Antibody Fv variants against peptidylprolyl isomerase

The target was peptidylprolyl isomerase from Eutheria: MGVQVETISPGDGRTFPKRGQTCVVHYTGMLEDGKKFDSSRDRNKPFKFMLGKQEVIRGWEEGVAQMSVGQRAKLTISPDYAYGATGHPGIIPPNATLVFDVELLKLE

The starting Fv, numbered sequentially along each chain, was: VH: QVQLVQSGAEVKKPGASVKVSCKASGYDFTNATDHWVRQAPGQGLEWMGYIVVSSGETKYNEKFRGKATMTSDTSASTAYMELSSLRSDDTAVYYCARVYLLLPYSYYWGQGTTVTVSS VL: DIVMTQSPSTLSASVGDRVTITCKASQDIIKYVAWYQQKPGKAPKLLISDATFLQSGVPSRFSGSGSGTEFTLTISSLQPDDFATYFCQQYLNGELTFGQGTKLEIK

All structures and effects on binding described here were computed rather than measured, and the predictions may be mistaken.

The first variant changed S to E at VH position 54 and ranked about the same as the start. The serine, in CDR-H2, had made no lasting contact with the target. Glutamate formed a salt bridge with the target's R43 but also sat near its D38, so attraction and repulsion may have cancelled. The start remained the working design.

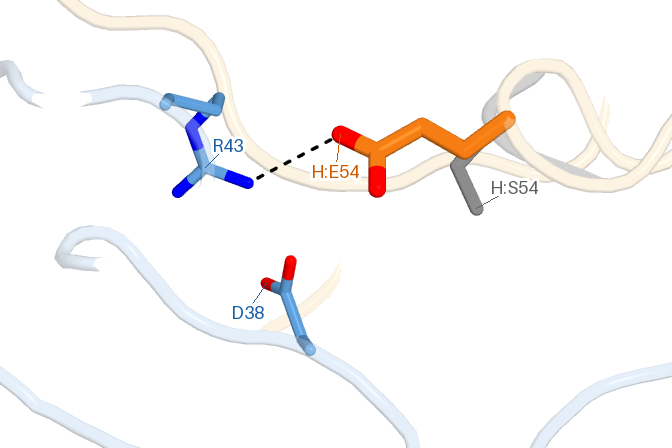
VH S to E at position 54, with the old side chain in gray, the new one in orange and the target's D38 and R43 in blue. Each close-up shows one of several predicted models, with close polar atoms joined by dashes; only those that persist from model to model count as bonds in the text.

Combining T to E at VH position 33 with L to Y at VH position 103 weakened the modelled interaction. The CDR-H1 threonine had hydrogen-bonded to the target's H88 and the backbone of P89; glutamate lay against both residues but made neither bond. In CDR-H3, tyrosine rested on the target's F47 and E55, where leucine had only grazed E55. The lost bonds may have outweighed the added packing, though neither mutation was tested alone. Both were dropped.

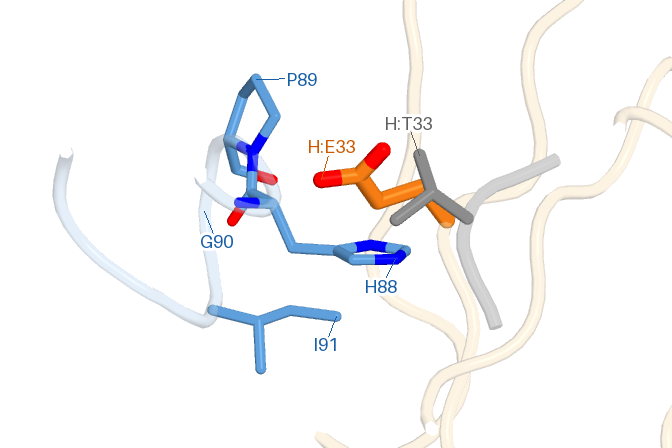
VH T to E at position 33, beside the target's H88, P89, G90 and I91.

With T to F at VH position 33, the design ranked far worse and was set aside. It could not be placed reliably on the target, so there were no new contacts to read. Phenylalanine has no hydroxyl for the bonds to the target's H88 and P89, and its ring was probably too large for a site that suited a small polar residue.

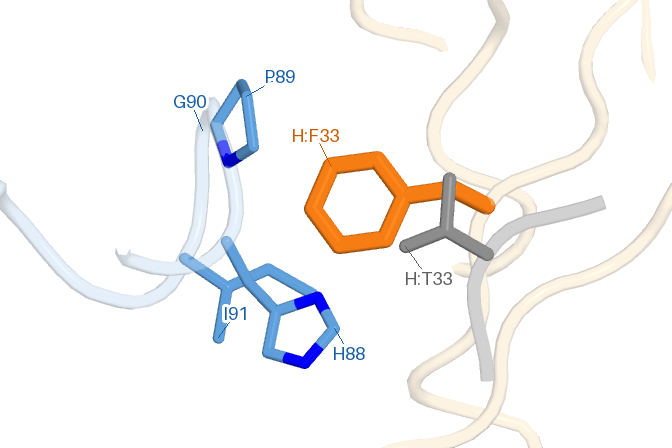
VH T to F at position 33, with the target loop from H88 to I91.

Changing E to N at VH position 57 left the ranking essentially where it was. This CDR-H2 glutamate had only brushed the target's G90, and asparagine found no regular partner. The position seemed too peripheral to matter much, and glutamate stayed.

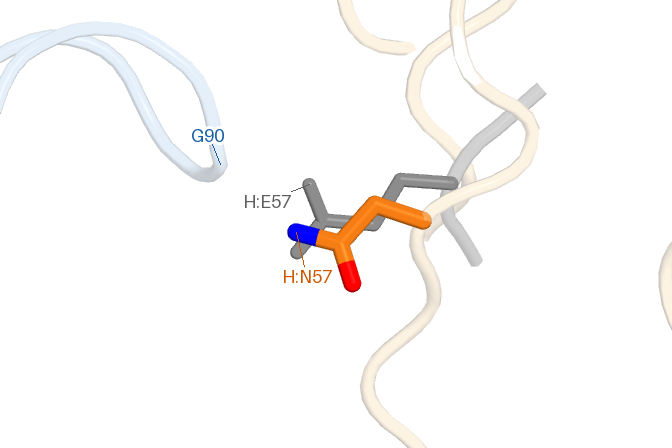
VH E to N at position 57, near the target's G90.

A variant with L to N at VH position 102 and P to S at VH position 104 was predicted to bind far more weakly. The CDR-H3 leucine had sat in a hydrophobic pocket formed by the target's Y27, F47, I57, W60 and F100, its backbone hydrogen-bonded to I57 and Y83, while the proline had leaned on the target's E55. Both replacements made only glancing contacts. CDR-H1 loosened too, with VH T30 leaving the target's F47 and VH N31 losing its bonds to F37 and D38. Burying a polar amide is costly and removing proline makes a loop more flexible, so either could have contributed. Neither was kept.

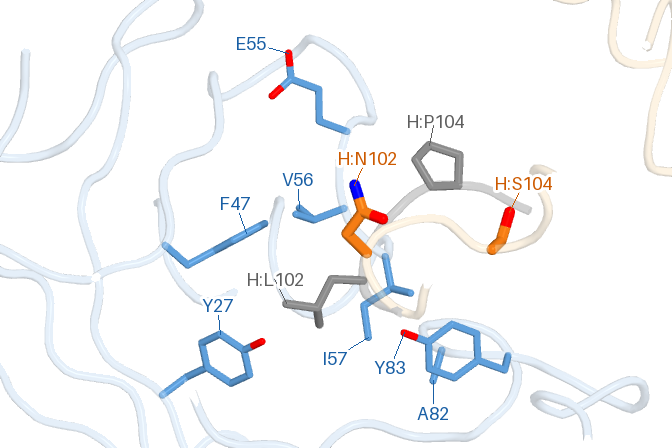
VH L to N at position 102 and P to S at position 104, among target residues including Y27, F47, E55, I57 and Y83.

The mutation V to R at VH position 99 ranked better and entered the working design. At this CDR-H3 position, both residues packed against the target's H88 and hydrogen-bonded to it through their own backbone. Arginine's length or charge may have suited the surroundings, but the unchanged contacts did not explain the gain.

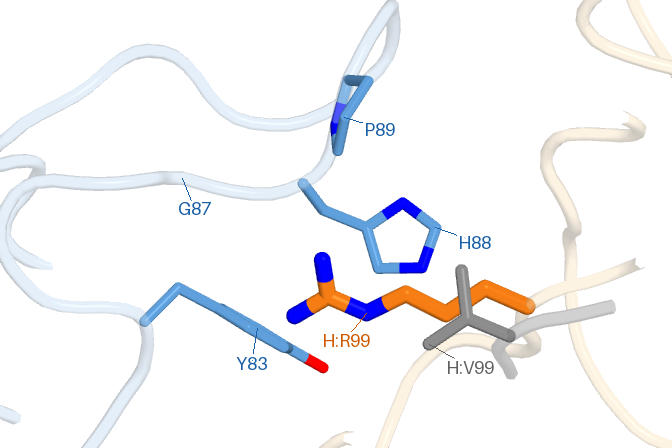
VH V to R at position 99, with the target's Y83, G87, H88 and P89.

Pairing Y to F at VH position 100 with F to R at VL position 53 made no appreciable difference to predicted binding. Either ring at VH 100 only skimmed the target's H88, suggesting that the hydroxyl had little to do. In CDR-L2, phenylalanine had lain against the target's Q54, which arginine scarcely reached. The pair was not carried forward.

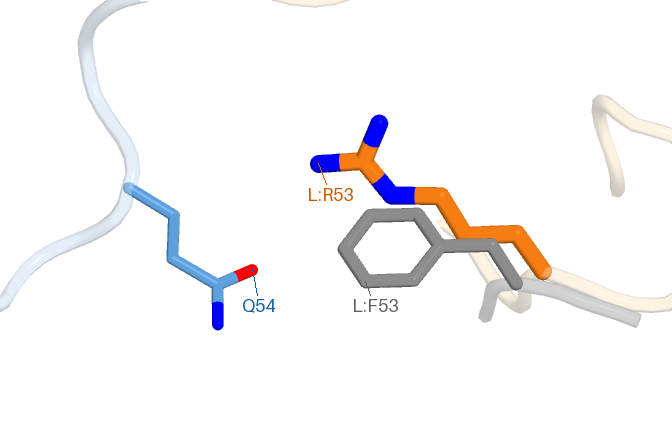
VL F to R at position 53, next to the target's Q54.

When E to T at VH position 57 was made together with L to T at VH position 102, the design ranked worse. VH T57 lost only a faint touch on the target's G90. VH T102 still met the target's F47 but gave up Y27, W60 and F100, along with the backbone bonds to I57 and Y83. New packing appeared between VH L103 and the target's E55, and between VL L92 and its A85. The larger structural change was at VH 102, although the pairing left the cause unsettled, and both mutations were discarded.

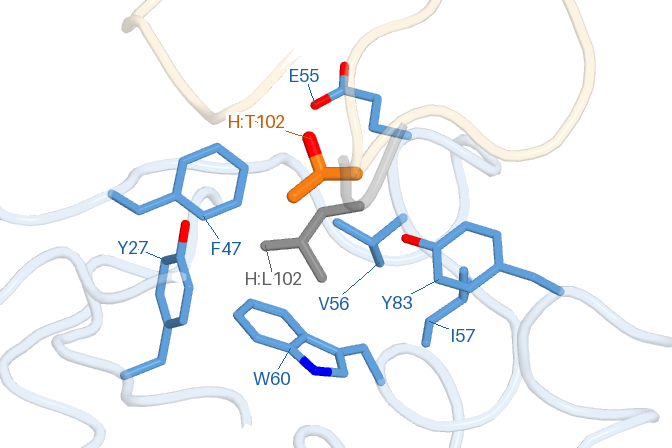
VH L to T at position 102, with target residues including Y27, F47, I57, W60 and Y83.

The combination of Y to I at VH position 100 and L to H at VH position 101 ranked far worse and was rejected. No dependable model of the complex emerged. The tyrosine had hardly engaged the target, whereas the leucine had nestled among its F37, D38, Y83, H88, I91 and I92. A polar imidazole plausibly fitted that largely hydrophobic site poorly, though isoleucine might also have altered the shape of CDR-H3.

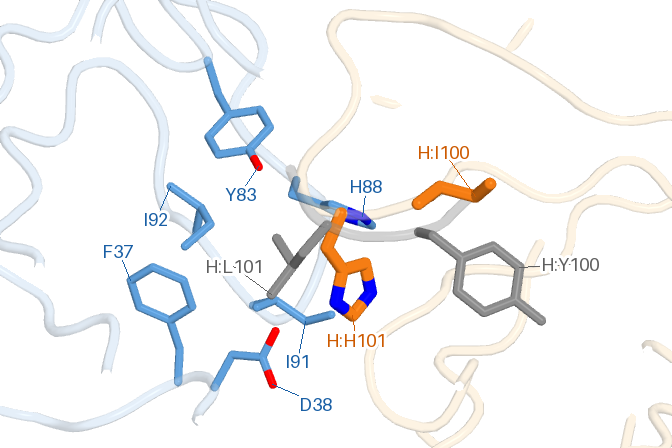
VH Y to I at position 100 and L to H at position 101, with the target's F37, D38, Y83, H88, I91 and I92.

With S to E at VH position 54 and Y to R at VH position 105, the modelled interaction got stronger, and both joined the working design. The CDR-H3 tyrosine had lacked a stable partner, but arginine donated a hydrogen bond to the backbone of the target's Q54. VH E54 again lay near the like charge of the target's D38.

The surrounding interface also shifted. VH L101 gained a backbone bond to the target's Y83, VH P104 packed against that same residue, and VL Y91 gained a backbone bond to the target's T86. In exchange, VH N31, Y50 and L102 lost hydrogen bonds to the target's D38, G90 and I57, respectively. Since the glutamate alone had been neutral earlier, arginine was the likelier contributor, but it was never tested separately.

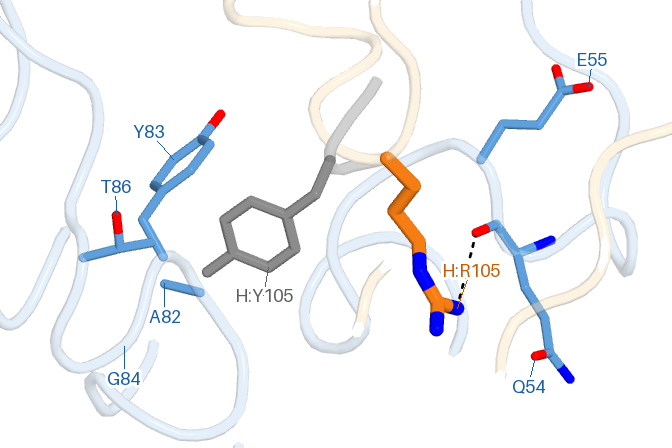
VH Y to R at position 105, with target residues including Q54, E55, Y83 and T86.

On this background, L to T at VH position 102 alone ranked about level with the working design. Leucine had been touching the target's Y27, F47 and W60, and threonine retained only F47. The backbone bond to the target's I57 was already gone, so there may have been less to lose than when threonine was tried before. Filling the pocket was apparently not essential here, but leucine was retained.

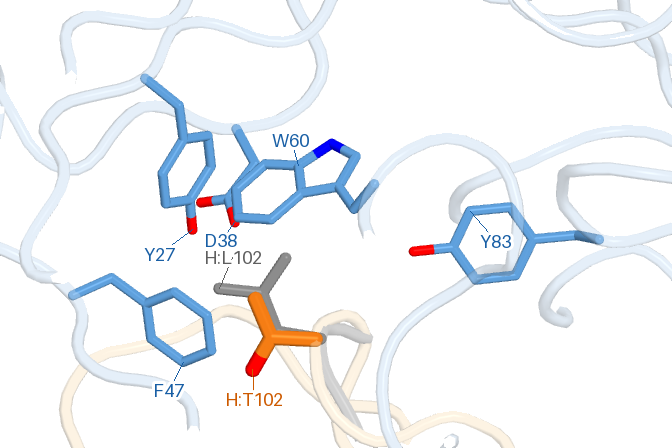
VH L to T at position 102, with the target's Y27, D38, F47, W60 and Y83.

Reverting R to V at VH position 99 while changing L to G at VH position 102 gave a variant predicted to bind more weakly. Valine held the target's H88 as arginine had. Glycine, with no side chain, lost the packing against the aromatic pocket. Further away, VL Y91 and L92 lost their backbone bonds to the target's T86 and VH D28 left its K45, although VH N31 regained its bond to D38 and VH L103 settled on E55. Valine had already ranked below arginine, so glycine could not take all the blame. The working design was unchanged.

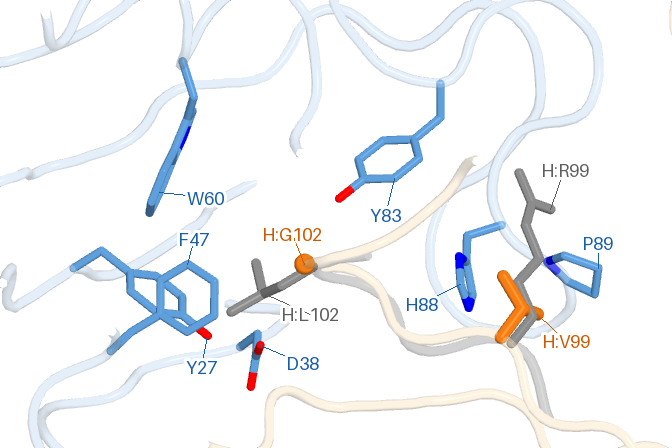
VH R to V at position 99 and L to G at position 102, with target residues including Y27, F47, W60 and H88.

The variant with E to R at VL position 95 was predicted to bind more tightly and became the working design. Neither residue at this CDR-L3 position made a persistent contact with the target. Elsewhere, VH L103 came to rest on the target's E55 and VH N31 slipped off its I91. Reversing the charge may have acted through longer-range electrostatics or loop positioning, but no direct contact accounted for the result.

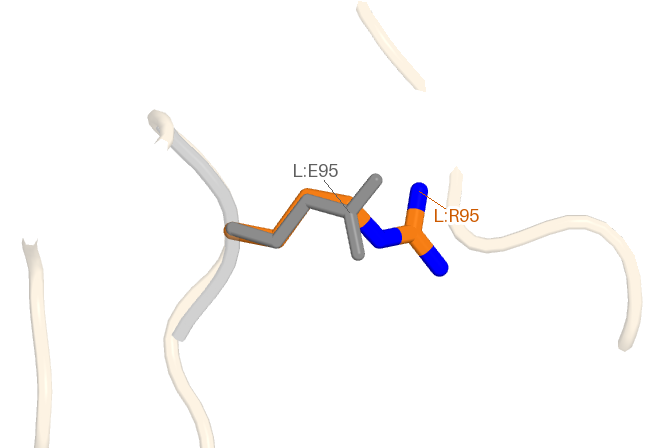
VL E to R at position 95, with no target residue near enough to be drawn.

Changing Y to R at VH position 50 made the modelled interaction weaker. The CDR-H2 tyrosine had lain against the target's P89 and G90, which arginine only brushed. VH N31 recovered the target's I91 and VH R99 bonded to the backbone of G87, while VH L103 lost E55. A flat ring probably covered the proline and glycine better than a flexible charged chain could, and tyrosine stayed.

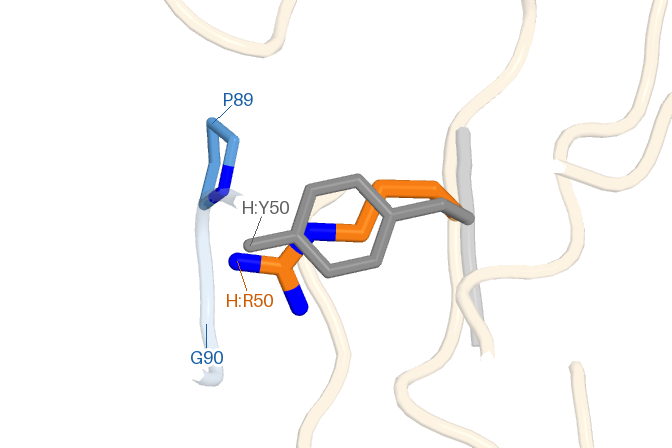
VH Y to R at position 50, beside the target's P89 and G90.

The mutation L to E at VH position 102 ranked worse and was not adopted. Glutamate kept the target's F47 and formed a salt bridge with R43, but lost Y27 and W60 and approached the negative D38. VH L103 also left the target's E55. New polar contacts from VH D28, N31 and R99 to the target's K45, F37 and G87 did not compensate. Because threonine had shed the same aromatic contacts without penalty, the likelier cost was a carboxylate beside both an aspartate and a hydrophobic pocket.

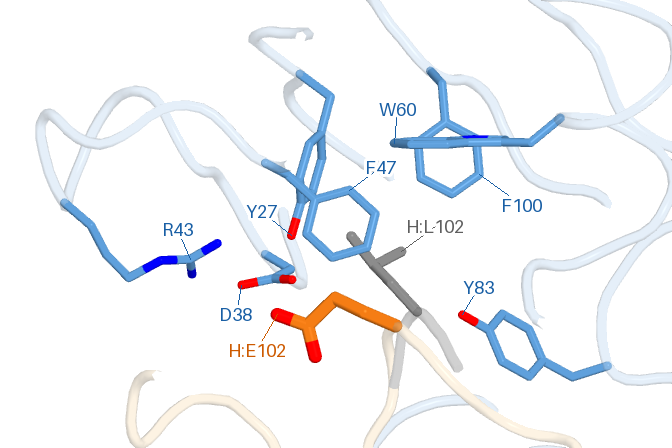
VH L to E at position 102, with target residues including Y27, D38, R43, F47 and W60.

With L to I at VH position 102, the Fv was predicted to bind more weakly, and leucine stayed. Both isomers contacted the target's Y27, F47 and W60, so the local contacts did not separate them. However, VH E54 lost a salt bridge that it made with the target's R43 in the working design, and VL Y32 lost its packing on A85, while VH F29 gained a backbone bond to R43 and VH N31 met I91. Branching nearer the backbone may have changed how the Fv sat.

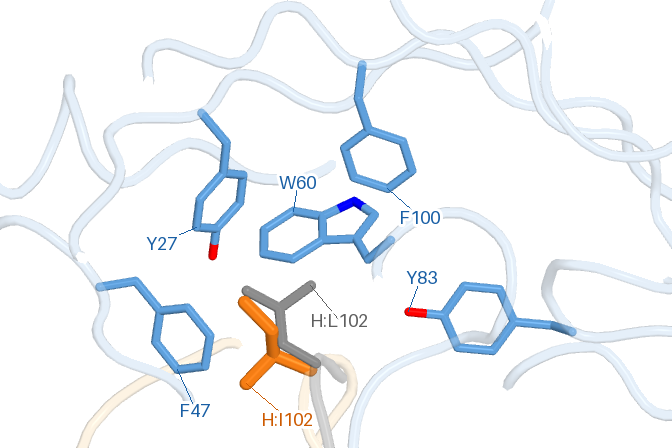
VH L to I at position 102, with the target's Y27, F47, W60, Y83 and F100.

The best design overall carried S to E at VH position 54, V to R at VH position 99, Y to R at VH position 105 and E to R at VL position 95. It ranked far better than the start, and its interface was predicted with confidence.

Its sequence was: VH: QVQLVQSGAEVKKPGASVKVSCKASGYDFTNATDHWVRQAPGQGLEWMGYIVVESGETKYNEKFRGKATMTSDTSASTAYMELSSLRSDDTAVYYCARRYLLLPRSYYWGQGTTVTVSS VL: DIVMTQSPSTLSASVGDRVTITCKASQDIIKYVAWYQQKPGKAPKLLISDATFLQSGVPSRFSGSGSGTEFTLTISSLQPDDFATYFCQQYLNGRLTFGQGTKLEIK

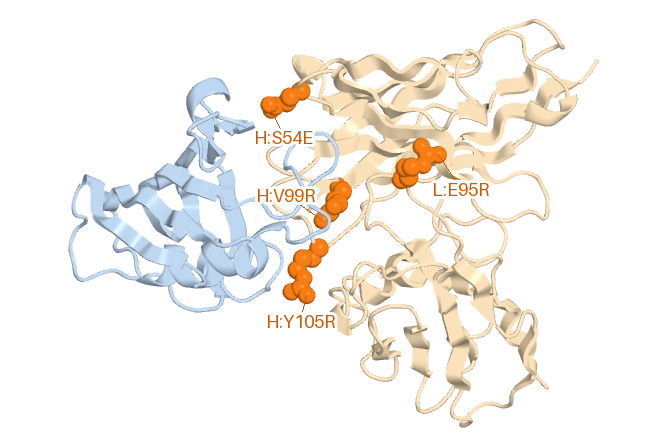
The final complex, with the target in pale blue, the Fv in pale orange and the side chains that differ from the start as orange spheres.

The predictions favored a binder that placed hydrophobic CDR-H3 side chains in the target's aromatic pocket, with VH L101 against F37, Y83, I91 and I92, and VH L102 against Y27, F47 and W60. Nothing tried at VH 102 outranked leucine, although threonine matched it in one background. Along the target loop from H88 to I91, they favored a small hydrogen-bonding threonine at VH 33, an aromatic ring at VH 50 and arginine over valine at VH 99. VL Y32, Y91 and L92 held the adjoining A85 and T86.

At the margins, the predictions favored arginine at VL 95, and arginine at VH 105 reaching the backbone of the target's Q54 when paired with glutamate at VH 54. Positive charge was not a general remedy, as VH 50 showed. The rankings argued against phenylalanine at VH 33, arginine at VH 50, and glutamate or isoleucine at VH 102. Paired mutations also cast doubt on glutamate at VH 33, histidine at VH 101, and asparagine or glycine at VH 102. A salt bridge to the target's R43 brought no predicted gain by itself when the same acid also lay close to D38.